# Fitting a helical minibinder to an EthD domain

The target, an EthD domain-containing protein from leotiomyceta, offers a site of mixed chemistry. Aromatic and aliphatic side chains from its helices and strands lie beside charged residues and backbone groups able to form hydrogen bonds. A binder has to match this surface in shape while compensating for the water it strips from any polar group.

Target sequence: MAKIVRITFLLRKCDDITWSEEHPKIWLSVPIVKQNLVKYSQFHADKKLDLSGTGMPPVAPFDGAAIMWAKSLADLHAIFSDPEYNRIVVPDEEKFLKRAEAVPIIGWDEVKFVKEGLLEGAE

Starting minibinder, 71 residues: SLADFSLLEKIDMAYAYLITALKTGRPPDEKILEAFQEALRQAMKDGPPDEKRRAREAIRNLQEALDKVRQ

Structure prediction before any mutation:
Amino acid sequence: MAKIVRITFLLRKCDDITWSEEHPKIWLSVPIVKQNLVKYSQFHADKKLDLSGTGMPPVAPFDGAAIMWAKSLADLHAIFSDPEYNRIVVPDEEKFLKRAEAVPIIGWDEVKFVKEGLLEGAE
Amino acid sequence: SLADFSLLEKIDMAYAYLITALKTGRPPDEKILEAFQEALRQAMKDGPPDEKRRAREAIRNLQEALDKVRQ
């Protein structure tokens, strides 16, 4: 059985509020997207946060990340090649994303530690 | 070298390349597309039926990308 695939697109954005509040409504309305995605999340960078004084490397200058999980890379390819995705979602992305500057990282998750009790009470 | 990867690994690498081109809008390189197609054709000669089916699908998708680049 194939591992759940994760793709992370590191992004530069023009308008974070539109990406956060409006884009998921459009993106998740395309039938193949909910059919093929296992999970979708957005990472929102806060550029005021850094690790100064710790000896760690400087924070990379991305505005956020679109993070998608699927059962296979073929399932993700089917989303991005879908006619409705290209007609509806891609033009919406052009309004607030610098698509040519997106940097993909593809792989799978391997959980090594989760602090017990912090995630249990979530509704 | 692509020769060092299993059939399933080659399929995944081809799709990763196609996904990146589609999402970023960066046109894929014609020679890289051709190299993936040839590697998949060679590797699927002895593969299990399910993997051969996935490889044929990947080859078709690579051909569609190649057709666009050549237009």

The binder meets the site mainly through helix 1, with further contacts from the following loop and helix 3. Each step mutates the parent, meaning the best design so far, and is judged against it. All structures and binding effects here come from computation, not measurement.

## Step 1: D12E/L22Y

On binder helix 1, D12 rests against target L73, while L22 lies on target F80 and S81 and makes a backbone hydrogen bond to R99. The pair of mutations is predicted to be very harmful. No reliable binding pose emerges, so the new contacts are unknown. Tyrosine may be too bulky beside target F80, but its effect cannot be separated from that of the longer acid.

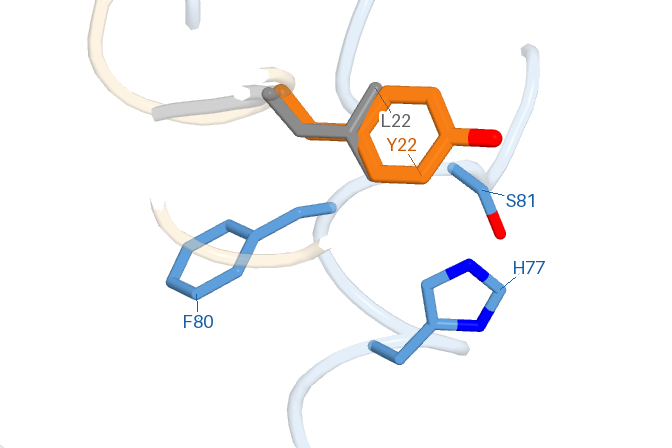
Binder L22Y beside target H77, F80 and S81, with the old side chain gray, the new one orange and target residues blue. These views use one predicted model apiece and draw its polar contacts as dashes; the description keeps to bonds found in a majority of the models.

## Step 2: Y15V/A16I/T20V/T24F

Binder Y15 covers target L73, A74 and H77, and A16 grazes L73 and I106. Binder T20 and T24 touch target P104 and A102, respectively. These mutations are predicted to be strongly harmful.

Binder I16 settles against target L73 and I106, and F24 reaches F9, A102 and P104. However, V15 keeps only L73, and V20 hardly meets P104. The added hydrophobic bulk apparently fails to make up for the lost packing.

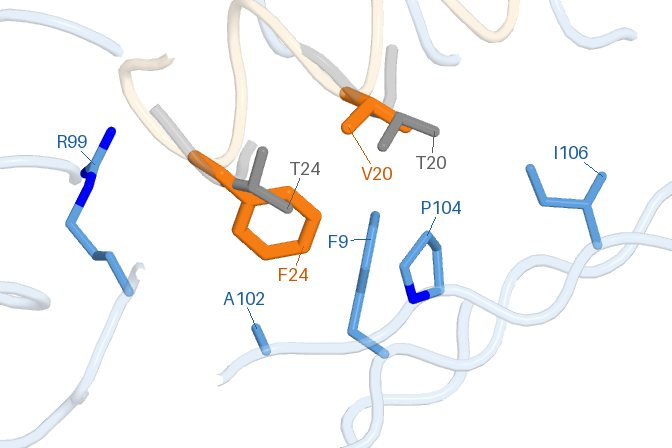
Binder T24F and T20V with target F9, R99, A102, P104 and I106.

## Step 3: D12Q/L18P/K23R/R26E

Binder D12 and L18 touch target L73 and H77, respectively. Binder K23 lies along target F9 and F80, hydrogen-bonds to Y85 and forms a salt bridge with E93, while binder R26 bonds to the target A100 backbone. The prediction is a very harmful change, with no dependable pose. Proline is a plausible cause, since it lacks the amide hydrogen that helix 1 needs at position 18.

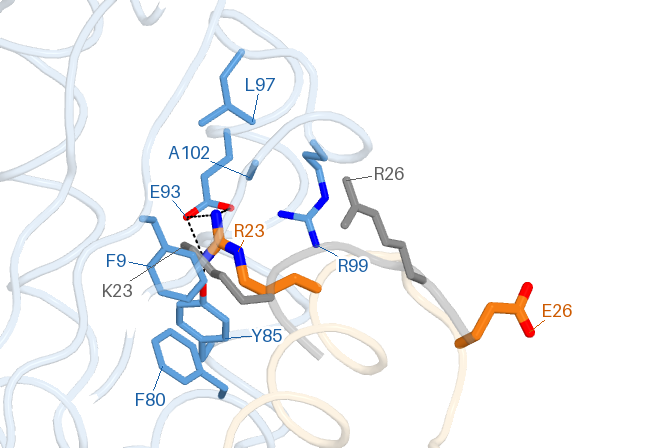
Binder K23R and R26E among target F9, F80, Y85, E93 and R99.

## Step 4: L18V/I19K/L22N/R26E

Binder I19 nestles among target L73, L76, H77 and F80, flanked by binder L18 on H77 and L22 on F80 and S81. Binder R26 bonds to target A100. This set is predicted to be severely harmful, and the binder cannot be placed with confidence. Burying a lysine charge among mostly nonpolar residues is probably part of the cost.

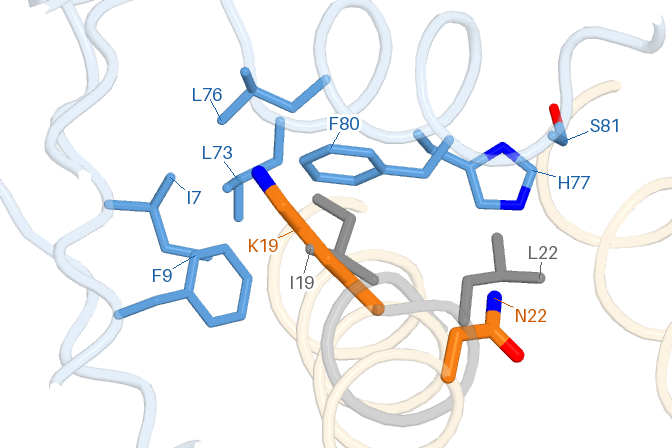
Binder I19K and L22N, overlaid on the parent's pose, near target L73, L76, H77, F80 and S81.

## Step 5: Y15K/L22N/T24A/N61R

Binder Y15 and, from helix 3, N61 both contact target H77. Binder L22 covers target F80 and S81, and T24 touches A102. Together the mutations are predicted to be very harmful, leaving the bound arrangement uncertain. Lost nonpolar surface and the crowding of positive charges near target H77 could both contribute.

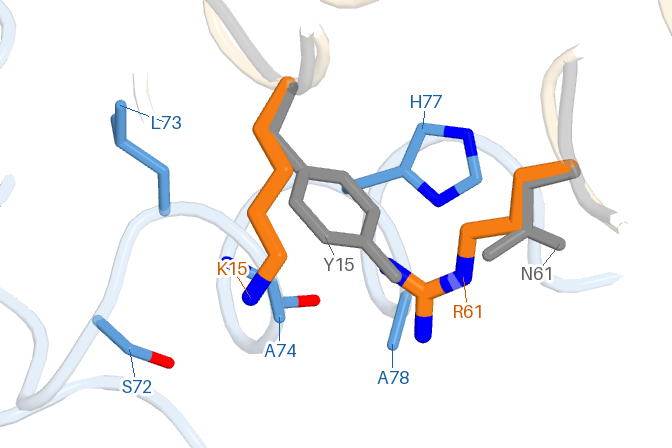
Binder Y15K and N61R, overlaid on the parent's pose, near target L73, A74 and H77.

## Step 6: Y15A

This mutation removes the binder ring that spans target L73, A74 and H77. On its own it is predicted to be highly harmful, and no convincing pose remains. Alanine suits helices well, so the likely cause is lost packing rather than a disrupted helix.

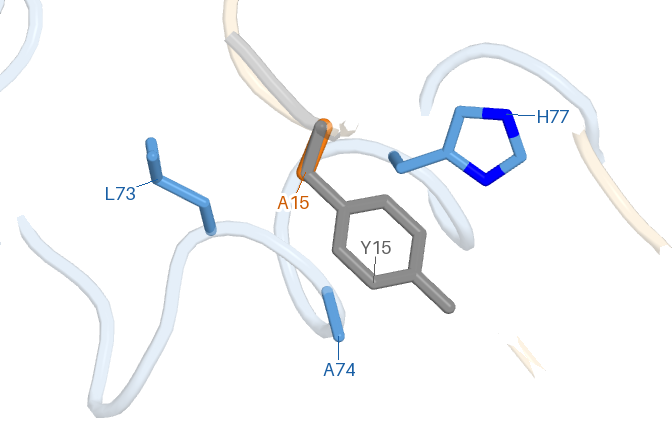
Binder Y15A, overlaid on the parent's pose, facing target L73, A74 and H77.

## Step 7: Y15Q/I19Q/T24E/N61Y

Binder Y15, I19 and N61 surround target H77, and T24 sits against target A102. Replacing them is predicted to be very harmful. The complex has no well-defined pose, perhaps because flexible, polar glutamines are poor substitutes for a ring and a branched hydrocarbon.

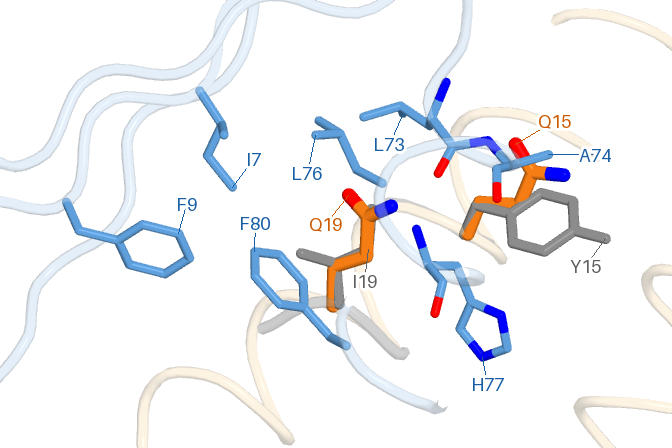
Binder I19Q and Y15Q, overlaid on the parent's pose, with target L73, A74, L76, H77 and F80.

## Step 8: S6P/K23F/R26H/Q42E

Binder K23 runs past target F9 and F80 to its polar partners Y85 and E93, and binder R26 bonds to the target A100 backbone. Binder S6 and Q42 have no lasting target contact. The combination is predicted to be helpful and becomes the parent.

Binder F23 gives up the bonds to Y85 and E93 but fits among target F9, L11, F80 and A102, retaining a backbone hydrogen bond to R99. H26 keeps the bond to target A100 and also rests against it. Binder I19 gains target I7 and F9, while N61 leaves H77. A ring may fill this hydrophobic pocket well enough to outweigh a salt bridge, although this step does not isolate any one mutation.

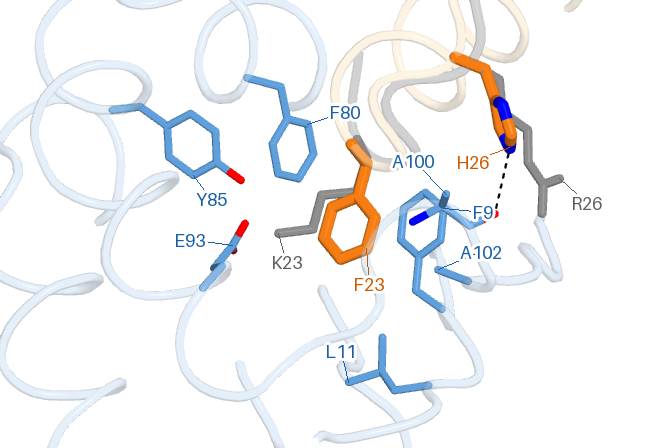
Binder K23F and R26H with target F9, L11, F80, Y85, E93, A100 and A102.

## Step 9: K10R

Binder K10 sits on helix 1 without consistently touching the target. Arginine here is predicted to be helpful and is carried forward. R10 makes no stable target contact either. Binder N61 returns to target H77, while T24 loses a backbone hydrogen bond with target A100 and H26 stops leaning on that residue. These shifts do not readily explain the gain.

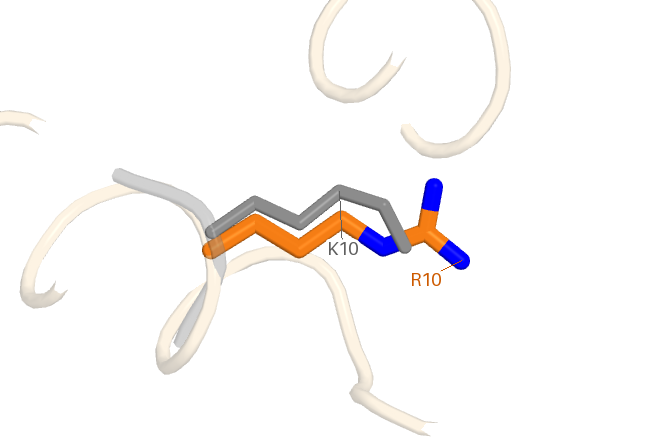
Binder K10R, with no target residue close enough to draw.

## Step 10: D12N/A16V/I19N/T24V

Binder I19 is enclosed by target I7, L73, L76, H77 and F80, and D12 touches L73. Binder A16 and T24 only brush the target. The mutations are predicted to be strongly harmful.

Binder N19 hydrogen-bonds to the target backbone at L73 and H77 but loses packing against I7 and L73. V16 meets target I106, V24 meets R99 and A100, and binder H26 loses its bond to A100. The new hydrogen bonds probably do not repay the cost of burying an amide.

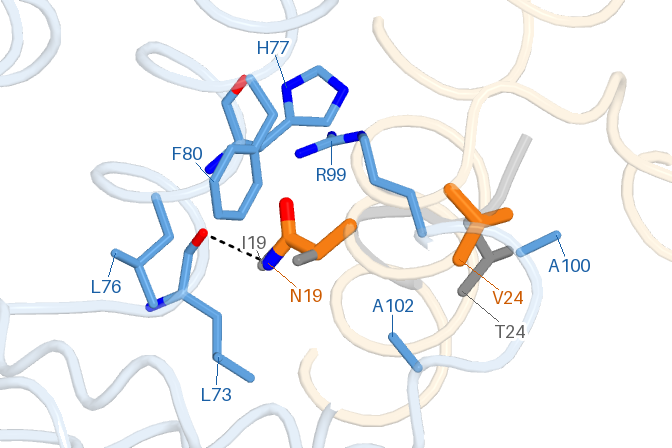
Binder I19N and T24V with target L73, L76, H77, F80, R99 and A100.

## Step 11: Y15N/I19V/L22I/N61D

Binder Y15, I19 and N61 share target H77, while L22 lies over target F80 and S81. This variant's changes are predicted to be very harmful. Binder N15 loses target H77, V19 trades L73 for F9, and I22 and D61 preserve their predecessors' packing. Smaller side chains at 15 and 19 may leave the target helix less snugly covered.

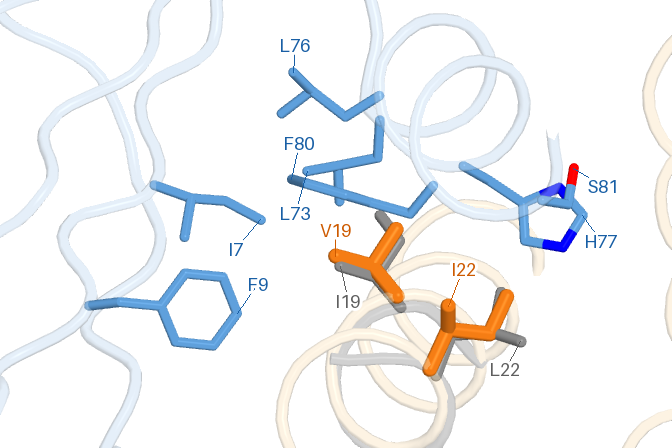
Binder I19V and L22I with target I7, F9, L73, L76, H77, F80 and S81.

## Step 12: L8E/A43G

Neither L8 on binder helix 1 nor A43 on helix 2 has a persistent target contact. The pair is predicted to be helpful, and both mutations join the parent. The new residues also stay off the interface, though binder H26 again rests on target A100. Any benefit seems indirect, and the contacts leave its cause unclear.

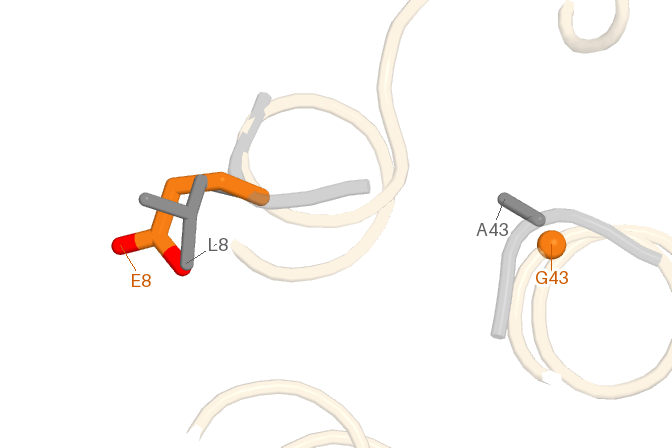
Binder L8E and A43G, with no target residue near enough to show.

## Step 13: Y15N

Binder Y15, lying across target L73, A74 and H77, becomes a small amide. The mutation is predicted to be harmful. N15 touches only target L73, and a new hydrogen bond from binder N61 to H77 apparently cannot replace the ring's coverage. The penalty is milder than in step 11, suggesting that the accompanying mutations there added to the damage, although the parent differs.

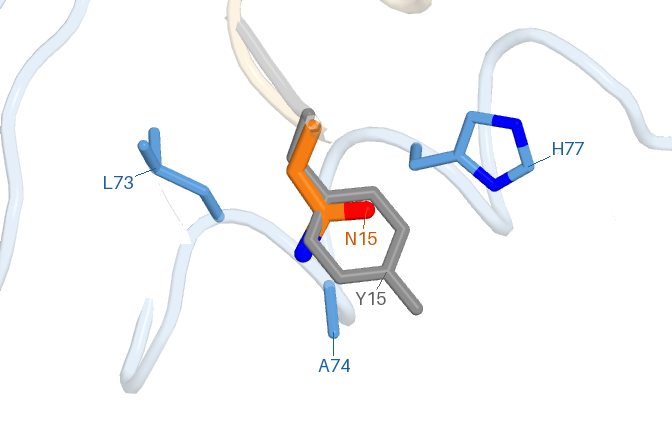
Binder Y15N opposite target L73, A74 and H77.

## Step 14: I19L/F23L/H26S/N61Q

Binder I19 and F23 share target F9 and F80, with F23 also reaching L11 and A102. Binder H26 holds target A100, and N61 touches H77. The predicted effect is severely harmful.

Binder L19 loses target F9, L23 gains I7 but loses L11 and A102, and S26 lets go of the target. Q61 stays on H77, while binder L22 loses its backbone bond to target R99. Positions 19 and 23 remain hydrophobic, so altered shape, the lost loop contact or both may be responsible.

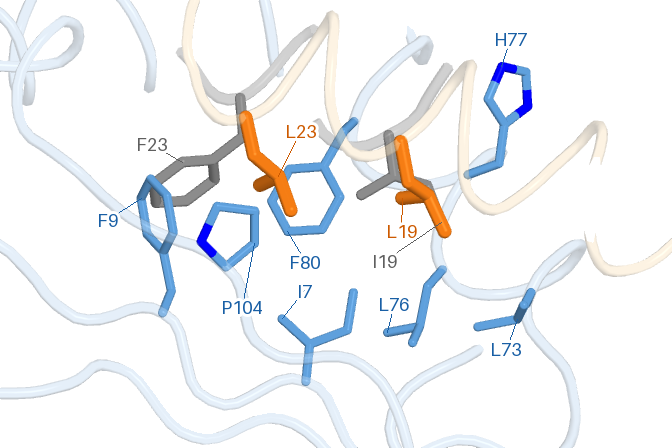
Binder I19L and F23L among target I7, F9, L73, L76, H77 and F80.

## Step 15: D12V/Y15H/I19V/F23Y

Binder D12 and Y15 both touch target L73, I19 bridges that helix and strand residues I7 and F9, and F23 extends to target L11. The set is predicted to be harmful.

Binder H15 keeps the tyrosine's partners, but V12 only skims target L73, and V19 loses I7, F9 and L73. Y23 meets target M68 in place of L11. Valine may underfill position 19, and the hydroxyl at 23 may be awkward in a nonpolar pocket.

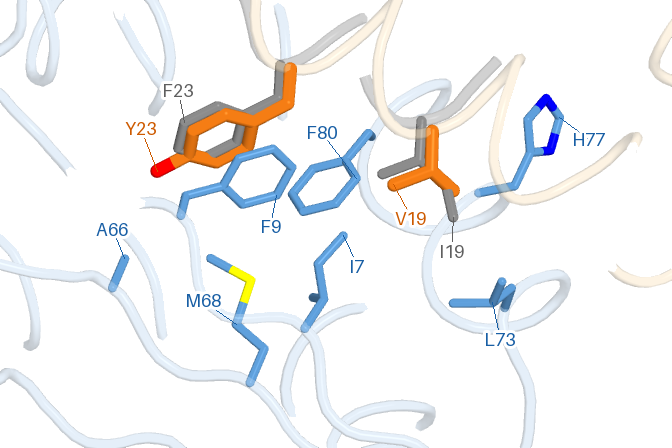
Binder F23Y and I19V with target I7, F9, M68, L73, H77 and F80.

## Step 16: Y15W/L18Y

Binder Y15 and L18 flank target H77, with Y15 also covering L73 and A74. Enlarging both is predicted to be highly harmful. W15 and Y18 keep the same target partners, so the contacts do not explain the loss. Crowding around H77 is one possibility.

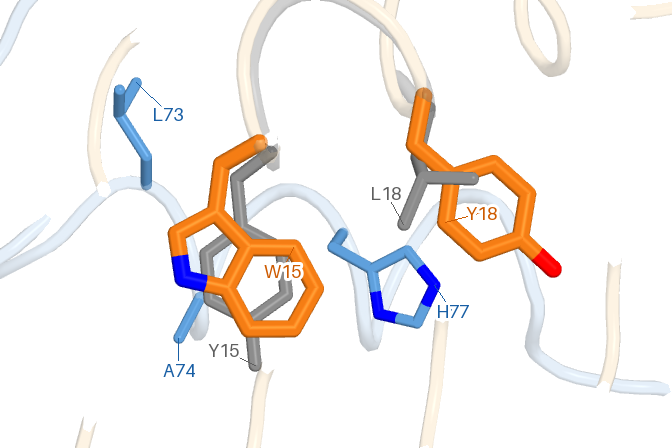
Binder Y15W and L18Y around target L73, A74 and H77.

## Step 17: P6S

Binder P6, a loop residue with no regular target contact, reverts to serine. The reversion is predicted to be harmless, with essentially no change, and the parent keeps P6. Serine also stays clear of the target, and the result suggests that S6P contributes little in step 8.

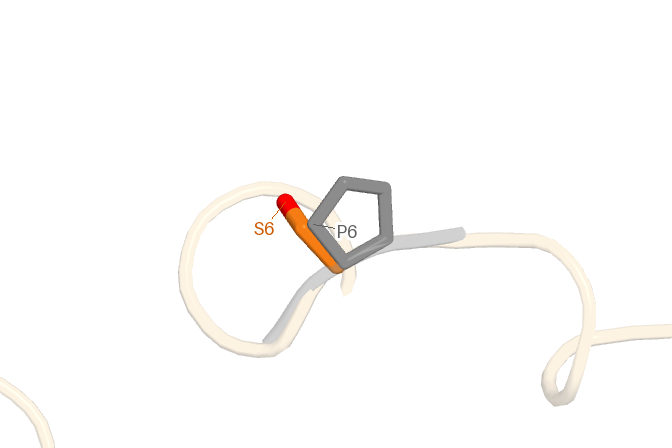
Binder P6S, with no target residue within drawing distance.

## Step 18: F23H

Binder F23 sits among target F9, L11, F80 and A102. Histidine in its place is predicted to be harmful. H23 retains target F9, F80 and the backbone bond to R99 but loses L11 and A102. The smaller, more polar ring probably fills the pocket less well, which supports a role for phenylalanine itself.

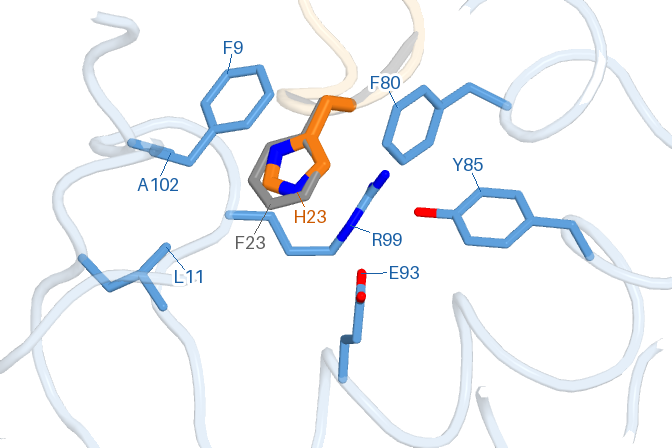
Binder F23H with target F9, L11, F80, Y85, E93, R99 and A102.

## Step 19: D46T

Binder D46 lies in a loop and makes no sustained contact with the target. Threonine is predicted to be harmless but offers no gain, so the parent stands. T46 is likewise off the interface, where this charge seems to matter little.

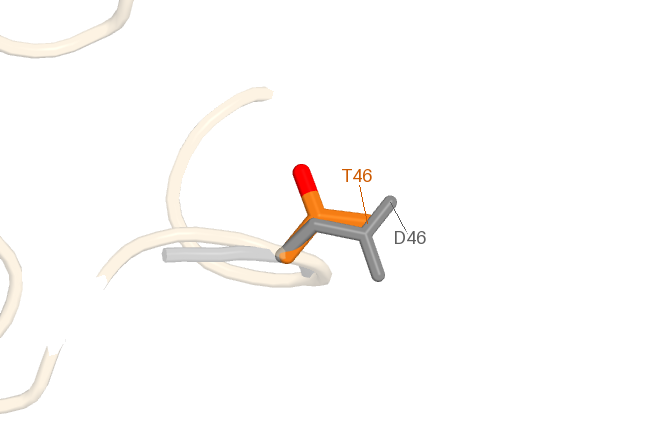
Binder D46T, with no target residue close enough to appear.

## The resulting design

The best design is the parent formed in step 12. It carries S6P/L8E/K10R/K23F/R26H/Q42E/A43G and is predicted to be far better than the start, with a confidently modelled interface.

Final sequence: SLADFPLEERIDMAYAYLITALFTGHPPDEKILEAFQEALREGMKDGPPDEKRRAREAIRNLQEALDKVRQ

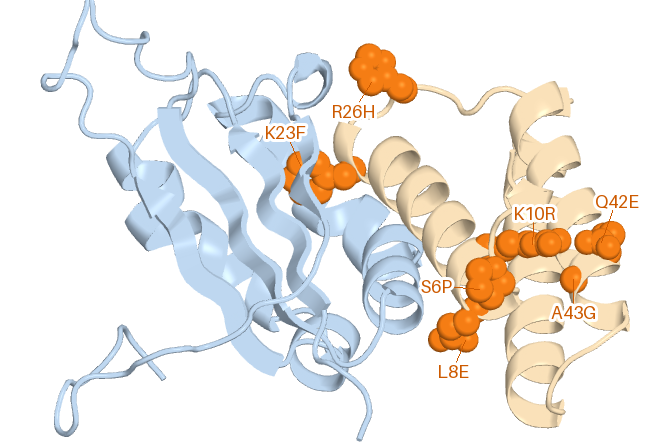
The whole final complex, with the target pale blue, the binder pale orange and side chains that differ from the start as orange spheres.

## What this target wants from a binder

The predictions favor a largely hydrophobic helix face built on binder positions 15, 19 and 23. Tyrosine at 15 covers target L73, A74 and H77. Isoleucine at 19 spans the gap from that helix to target I7 and F9. Phenylalanine at 23 fills the pocket lined by target F9, L11, F80 and A102, where a salt bridge to E93 appears dispensable.

Around this core, the favored binder keeps L18 and N61 against target H77, L22 on F80 and S81, and threonines at 20 and 24 beside P104 and A102. Backbone hydrogen bonds to target R99, and the bond from binder H26 to A100, line the edge. These supporting positions change only in combinations, so their individual needs are less certain. Mutations away from the interface can also improve predicted binding.

The predictions argue most directly against replacing the ring at binder position 15 with a small side chain, or the phenylalanine at 23 with histidine. The combined mutations also discourage polar or charged residues at 19, proline at 18, and enlarging 15 and 18 together. Extra hydrophobic bulk is not enough: the modelled site favors side chains that match its shape.